Q: The target is a nuclear transport factor 2 family protein from Burkholderiales.

Target sequence: MSPMSAQHPAQHQAESKAQVQPQNLALLQQQVRSAETAFAASMAQRDHAAFNQFLSEEAVFFSEDKVLRGKSQVAEGWRPYFLKSQAPFSWAADQIEVLASGTLAHSSGPVYNAKGKLIARFSSIWRLEAEGSWRIIFDKGNEVCDCSDK

Starting minibinder sequence: SFYERARRRLASYPSASRALRVIAETLLGFYQKIEARGDADDEAPRRLYEELIEEALADLERQEEEARRRRQ

The two are predicted to dock like this:
């Protein structure tokens, strides 16, 4: 039984000041992990609009033999994956690296198909943009060969 | 070429942090694929990745200078 623990008033006084540039790598890693988790959740929740909110205007997705250039092309190229009630794949980061400057991050991890089979690893580059939002500027998947198991 | 120069810069700092090395290698790998395609429509992505690669390498060089200063 979890109590109704609240976001406590004690944190409000620190936030009334202009925030000095964040230098805490652990906090930055947590922000990127949260962004990647929410990005993956948009696919699971069949929410194409939420998916698109994570895209930088300059996003580039490398999809096998195609390059999707810019937010509009990525959004349209990925729309088909959101049409059916079951998500065609899922993913989660198992590695996150953030530059000490806090400007760029890399996330990577397994990609599973709808049956839970490992089919690829993703690699994404996130950029911290002007309003403090992490946005994806690069994404690709690399297929995992398991030919010896098939 | 930009790719070759960036590779030489990255190689000249073998003690680069994991974060920096992973980010730089990822960007360079993609840059090389865009270059190999030779698609004129990739000019804007190419310029973006040159800027990002330069930023990552500048961060690398800043970290290495800091480390040298600490050893003095």
């Amino acid at each position: 039984m979890s109590p109704m623990s609240a976001q406590h008033p004690a944190q409000h006084q620190a936030e009334s000041k202009a925030q000095v540039q964040p230098q805490n790598l652990a906090l930055l890693q947590q922000q990127v992990r949260s962004a990647e988790t929410a990005f993956a959740a948009s696919m699971a929740q069949r929410d194409h609009a939420a998916f698109n909110q994570f895209l930088s205007e300059e996003a580039v997705f490398f999809s096998e033999d195609k390059v999707l250039r810019g937010k509009s092309q990525v959004a349209e190229g990925w729309r088909p994956y959101f049409l059916k009630s079951q998500a065609p794949f899922s993913w989660a980061a198992d590695q996150i690296e953030v530059l000490a400057s806090g400007t760029l991050a890399h996330s990577s991890g397994p990609v599973y198909n709808a049956k839970g089979k490992l089919i690829a690893r993703f690699s994404s580059i996130w950029r911290l943009e002007a309003e403090g939002s992490w946005r994806i500027i690069f994404d690709k998947g690399n297929e995992v060969c398991d030919c010896s198991d098939k | 070429s930009f790719y070759e120069r960036a590779r030489r810069r990255l190689a000249s700092y073998p003690s680069a942090s994991r974060a920096l090395r992973v980010i730089a290698e990822t960007l360079l790998g993609f840059y090389q694929k865009i270059e190999a395609r030779g698609d004129a429509d990739d000019e804007a992505p190419r310029r973006l990745y040159e800027e990002l690669i330069e930023e990552a390498l500048a961060d690398l060089e800043r970290q290495e200078e800091e480390a040298r200063r600490r050893r003095q």

A: All structures and binding effects discussed here are computed, not measured.

Q: What does Ala19→Met do in the binder's second helix?

A: It is predicted to be deleterious, so the starting design remains the current lead. Methionine touches target Glu97 as alanine does, but neighboring binder Arg18 loses its salt bridge to that glutamate. The longer side chain may crowd the pair.

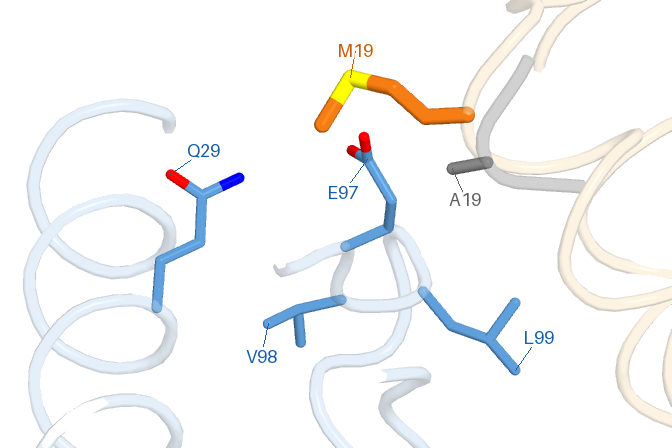
Ala19→Met, with the old side chain gray, the new one orange, and target residues including Glu97, Val98 and Leu99 blue. Each close-up shows one of several predicted models, with close polar atoms joined by dashes; the text follows the consensus of the predictions, so the two can differ.

Q: What about changing the arginine itself, with Arg18→Leu?

A: The calculation disfavors it. Arginine hydrogen-bonds to target Gln95 and pairs with target Glu97. Leucine can do neither and finds no lasting contact, suggesting that this polar patch suits a long, positively charged partner.

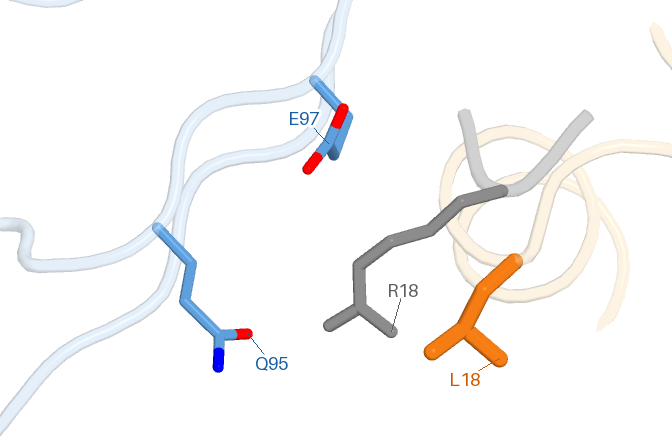
Arg18→Leu beside target Gln95 and Glu97.

Q: And Arg18→Tyr?

A: This is also computed to be unfavorable. Tyrosine only grazes target Gln95, and the hydrogen bond and salt bridge disappear. Its hydroxyl apparently cannot stand in for arginine's charged tip.

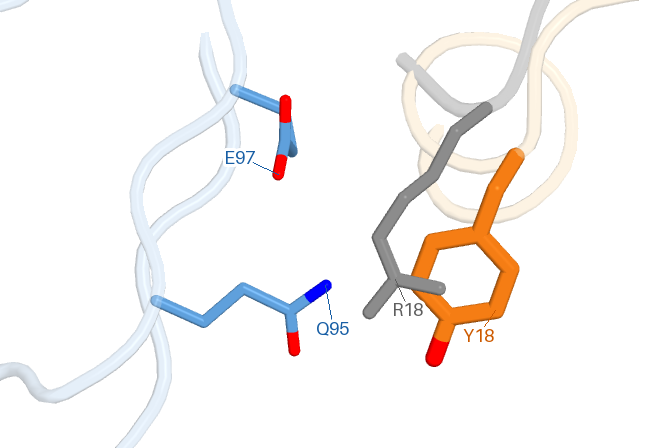
Arg18→Tyr with target Gln95 and Glu97.

Q: How does Ala19→Tyr fare?

A: It is predicted to destabilize the complex. The ring rests against target Glu97, while binder Arg18 loses its salt bridge and binder Leu20 leaves target Leu99. As with methionine, the bulk gives position 19 no new partner and seems to disturb its neighbors.

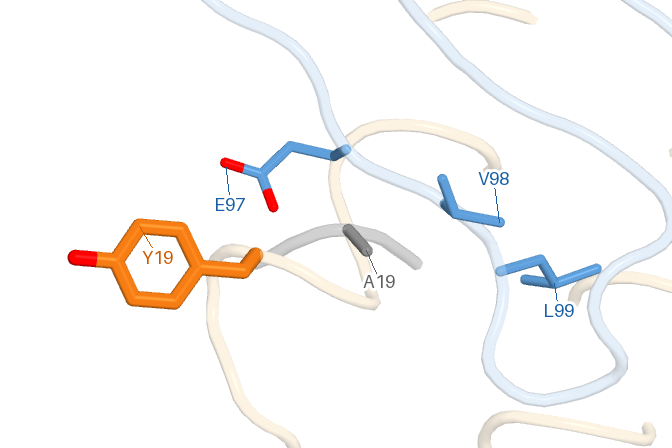
Ala19→Tyr near target Glu97, Val98 and Leu99.

Q: What happens one turn along the helix, with Val22→Leu?

A: The change is predicted to be damaging. Either side chain meets target His106, but with leucine the bridge from binder Arg18 to target Glu97 is lost, and binder Ile23 trades target Leu104 for Glu97 and Val98. The larger residue may shift how the helix sits.

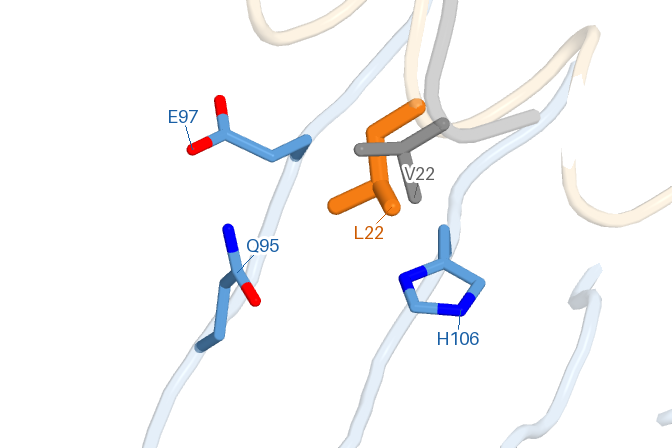
Val22→Leu with target Gln95, Glu97 and His106.

Q: What about Asp42→Pro, in the loop between the binder's second and third helices?

A: The calculation strongly disfavors it. Aspartate forms a salt bridge with target Arg69, whereas proline has no stable hold on the target. Contacts also rearrange along the second helix, so the lost charge and proline's backbone constraint may both contribute.

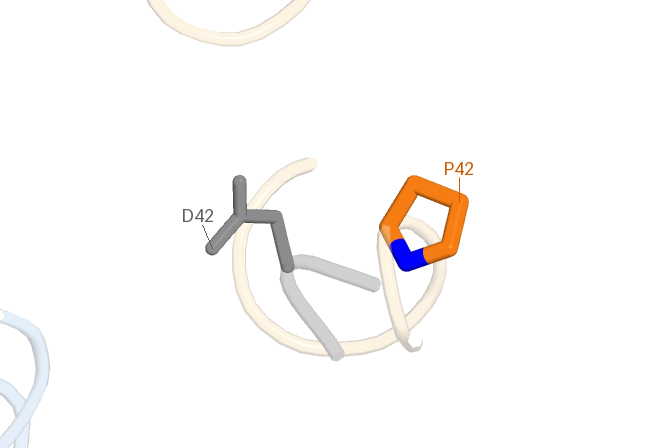
Asp42→Pro, with the old binder overlaid on the new pose and no target residue near enough to draw.

Q: How does Phe30→Ile compare, back in the second helix?

A: It is computed to be unfavorable, leaving the starting design as the current lead. Phenylalanine lies against target Val60, Phe62 and Phe138, and isoleucine keeps only the aromatic partners. Binder Ile23 also loses target Leu104 and Ile125. Branching close to the backbone may fit poorly at position 30.

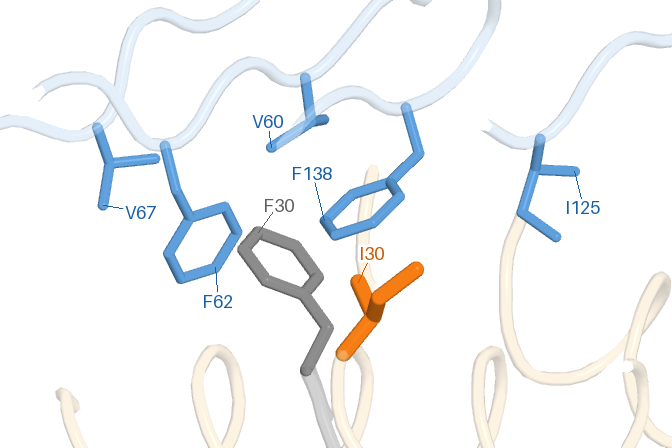
Phe30→Ile among target residues including Val60, Phe62 and Phe138.

Q: What does Tyr49→Leu do in the third helix?

A: It is predicted to be beneficial, and this variant becomes the current lead. Tyrosine touches target Val60 and Phe138 and hydrogen-bonds to the backbone of target Ile137. Leucine keeps only Phe138, so its own contacts do not explain the gain. A smaller side chain may let the helices settle differently: binder Leu27 now reaches target Ile125, and binder Phe30 reaches target Asp139 and Lys140, though some other contacts lapse.

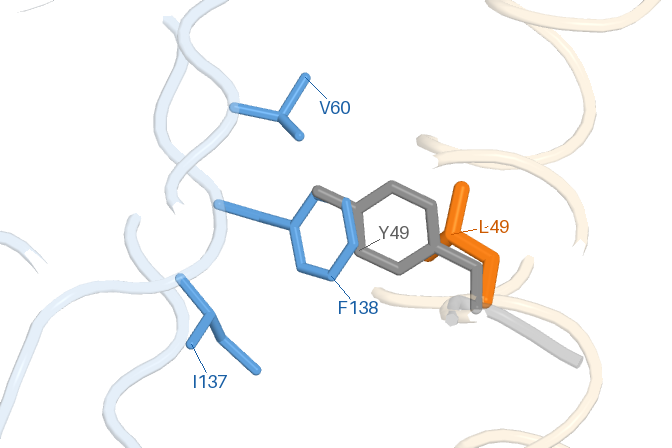
Tyr49→Leu with target Val60, Ile137 and Phe138.

Q: On that background, what comes of Thr26→Lys?

A: The predicted effect is neutral, and the change is not kept. From the second helix, threonine touches target His106 and Ile125. Lysine retains only His106 and finds no salt bridge for its charge.

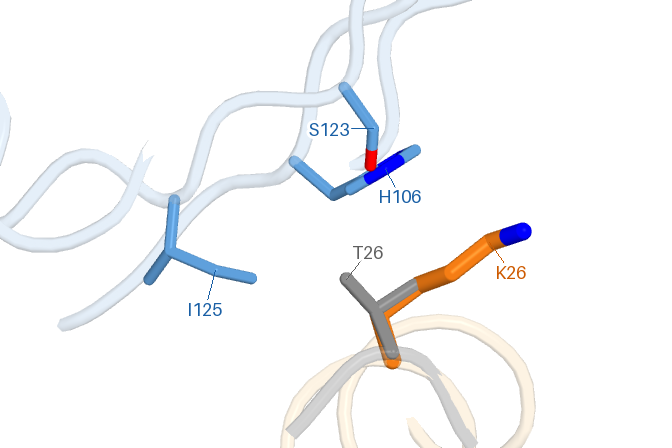
Thr26→Lys near target His106, Ser123 and Ile125.

Q: And Ala19→Phe?

A: It is predicted to be tolerated, without displacing the current lead. Alanine here only brushes target Glu97, Val98 and Leu99. Phenylalanine leans on Glu97 and, like the other large residues at this position, costs binder Arg18 its salt bridge. New contacts from binder Leu52 and Glu55 may compensate. The background now differs, so this does not show that phenylalanine fits better than methionine or tyrosine.

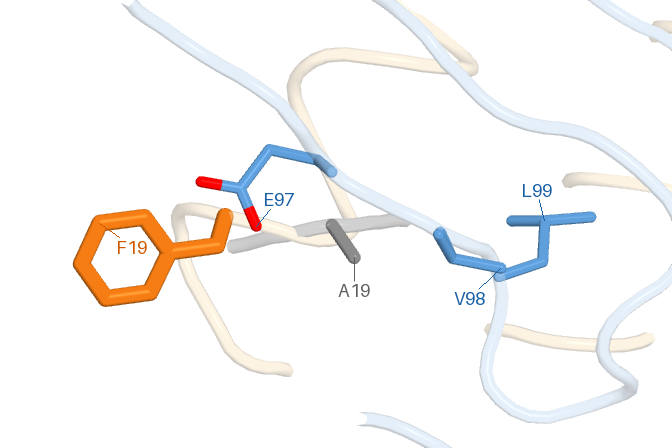
Ala19→Phe beside target Glu97, Val98 and Leu99.

Q: What about the adjacent position, with Leu20→Val?

A: This is predicted to stabilize the complex, and it joins Tyr49→Leu in the current lead. Valine keeps leucine's contact with target Leu99. Elsewhere, binder Arg18 regains its hydrogen bond to target Gln95, binder Ile34 meets target Val67, and binder Leu48 meets target Ile137. The shorter side chain may allow a closer fit across the interface.

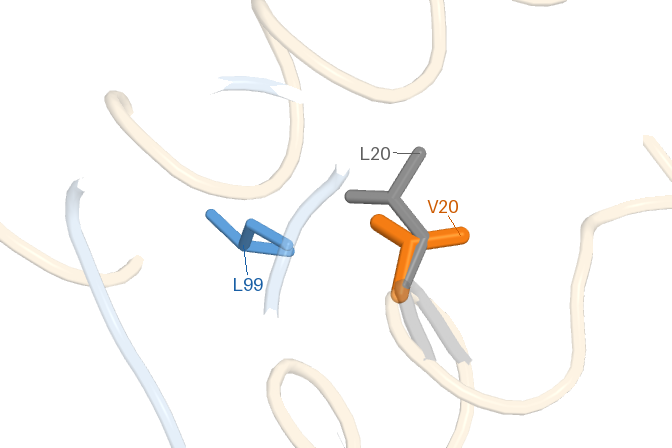
Leu20→Val next to target Leu99.

Q: How does a charge reversal in the second helix, Lys33→Asp, turn out?

A: It is computed to be neutral, so lysine stays. Both residues touch target Phe62, and aspartate turns the contact with target Lys140 into a salt bridge. The contacts do not explain why this brings no gain, though pairing charges often barely repays the cost of taking them out of water.

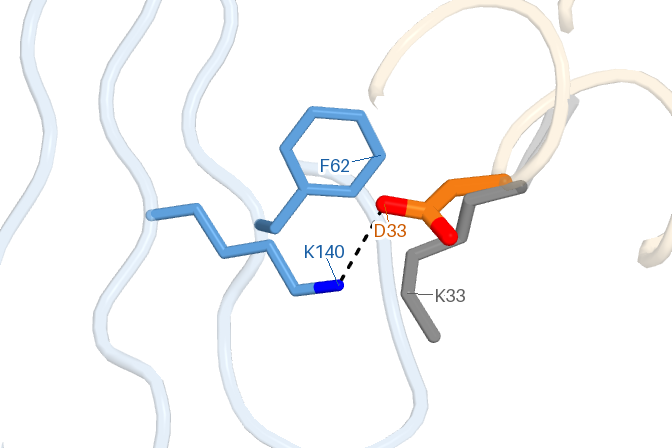
Lys33→Asp with target Phe62 and Lys140.

Q: What does Gln63→Ser do, far along the third helix?

A: The calculation neither favors nor disfavors it, and the current lead stands. Glutamine rests on target Ala100, while serine only skims that residue and target Gln19. This peripheral contact seems to contribute little.

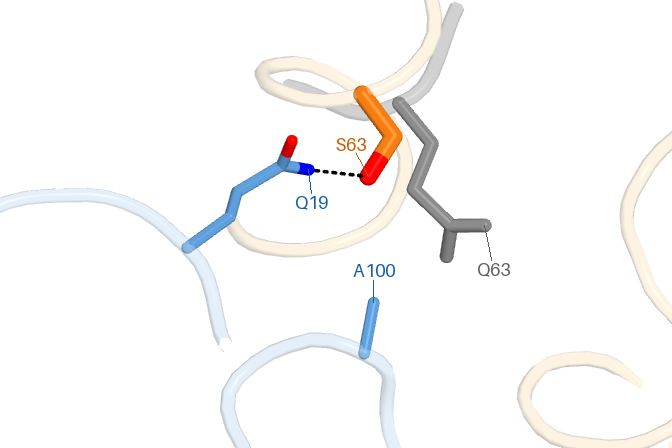
Gln63→Ser near target Gln19 and Ala100.

Q: And Leu48→Gln, earlier in that helix?

A: Glutamine is predicted to be tolerated but is not carried forward. It keeps leucine's contacts with target Ile137 and Phe138 and loses target Glu58. Meanwhile, binder Asp41 gains a salt bridge to target Arg69, which may balance the loss.

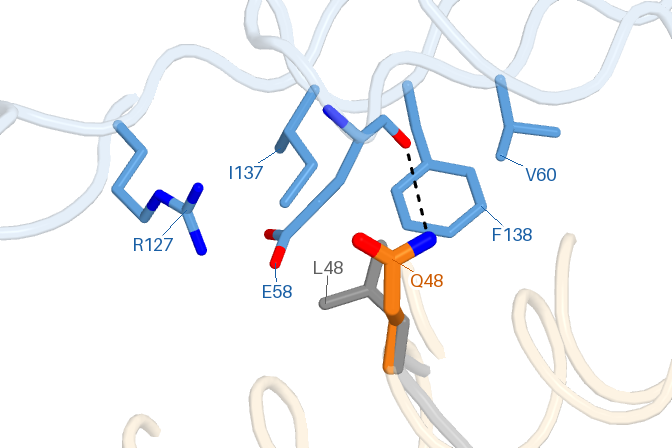
Leu48→Gln among target residues including Glu58, Ile137 and Phe138.

Q: How does the trial of Asp59→Tyr go?

A: Predicted binding is essentially unchanged, so aspartate remains. From the third helix, it touches target Leu99 and hydrogen-bonds to the backbone of target Ser101. Tyrosine lies against both and bonds to the backbone of target Ala100 instead, apparently an even trade on this target loop.

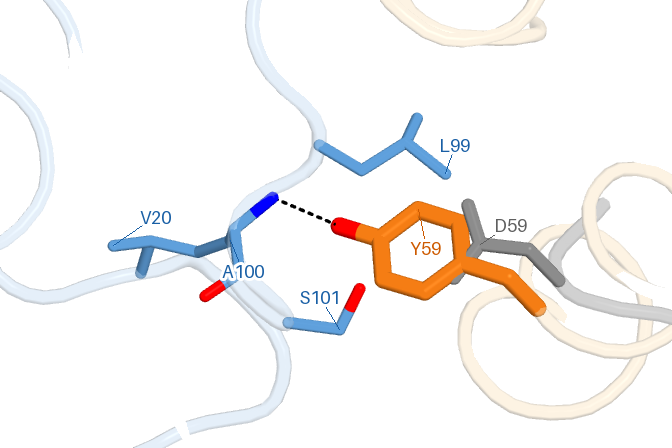
Asp59→Tyr with target Val20, Leu99, Ala100 and Ser101.

Q: What about Phe30→Leu?

A: It is predicted to be neutral, and the current lead keeps phenylalanine. Leucine preserves the contacts with target Phe62, Phe138 and Lys140, so a ring seems unnecessary. It branches farther from the backbone than isoleucine, which may explain their different outcomes, although the backgrounds also differ.

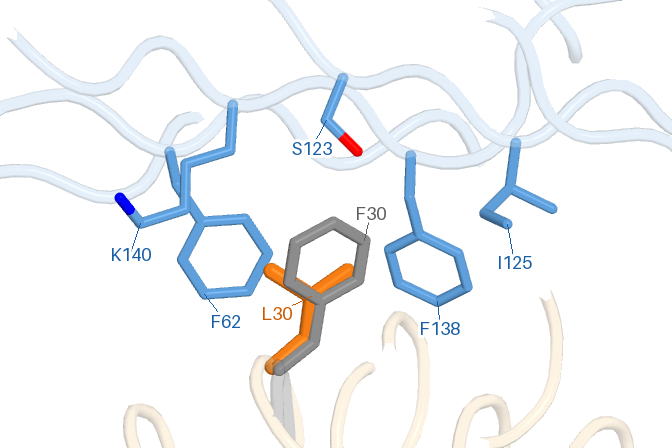
Phe30→Leu among target residues including Phe62, Phe138 and Lys140.

Q: And Lys33→Gln?

A: The computed effect is neutral, and the change is not adopted. Glutamine touches target Phe62 and Lys140 just as lysine does. With positive, negative and uncharged residues faring alike, charge appears to matter little here.

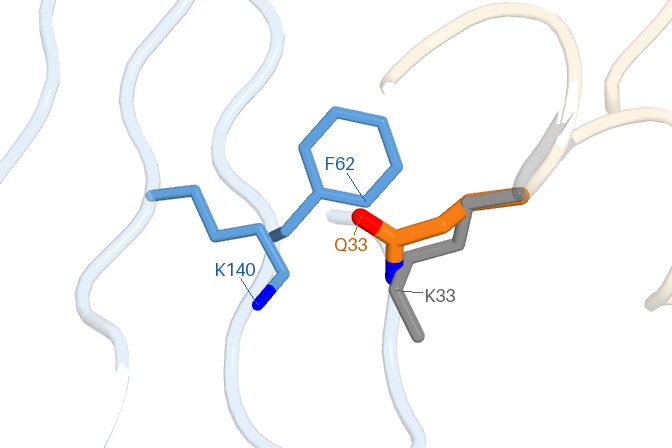
Lys33→Gln beside target Phe62 and Lys140.

Q: Which design is best overall?

A: The Leu20→Val/Tyr49→Leu variant is strongly favored over the starting design by the calculation, and its interface is modelled with confidence.

Its sequence is: SFYERARRRLASYPSASRAVRVIAETLLGFYQKIEARGDADDEAPRRLLEELIEEALADLERQEEEARRRRQ

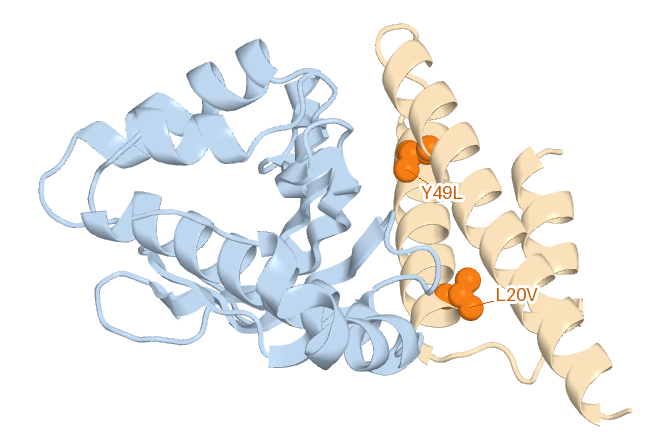
The whole final complex, with the target pale blue, the binder pale orange, and the changed side chains, Val20 and Leu49, as orange spheres.

Q: What does this target want from a binder?

A: The predictions favor two helices laying mostly hydrophobic side chains across the target's strands. Binder Val20, Val22, Ile23, Thr26 and Leu27 cover the area around target Leu99, His106 and Ile125. Binder Phe30, Ile34, Leu48, Leu49 and Leu52 cover the patch around target Phe62, Ile137 and Phe138. Modest size is often preferred, with valine over leucine at binder positions 20 and 22 and leucine over tyrosine at 49. Position 30 accepts phenylalanine or leucine.

They also favor charged anchors flanking that surface: binder Arg18 against target Gln95 and Glu97, and binder Asp42 against target Arg69. Binder positions 26, 33, 48, 59 and 63 tolerate the changes tried, with no predicted gain even from an added salt bridge. The calculations argue against replacing Arg18 with leucine or tyrosine, adding bulk at 19, where it is neutral at best, placing isoleucine at 30 and, above all, swapping Asp42 for proline.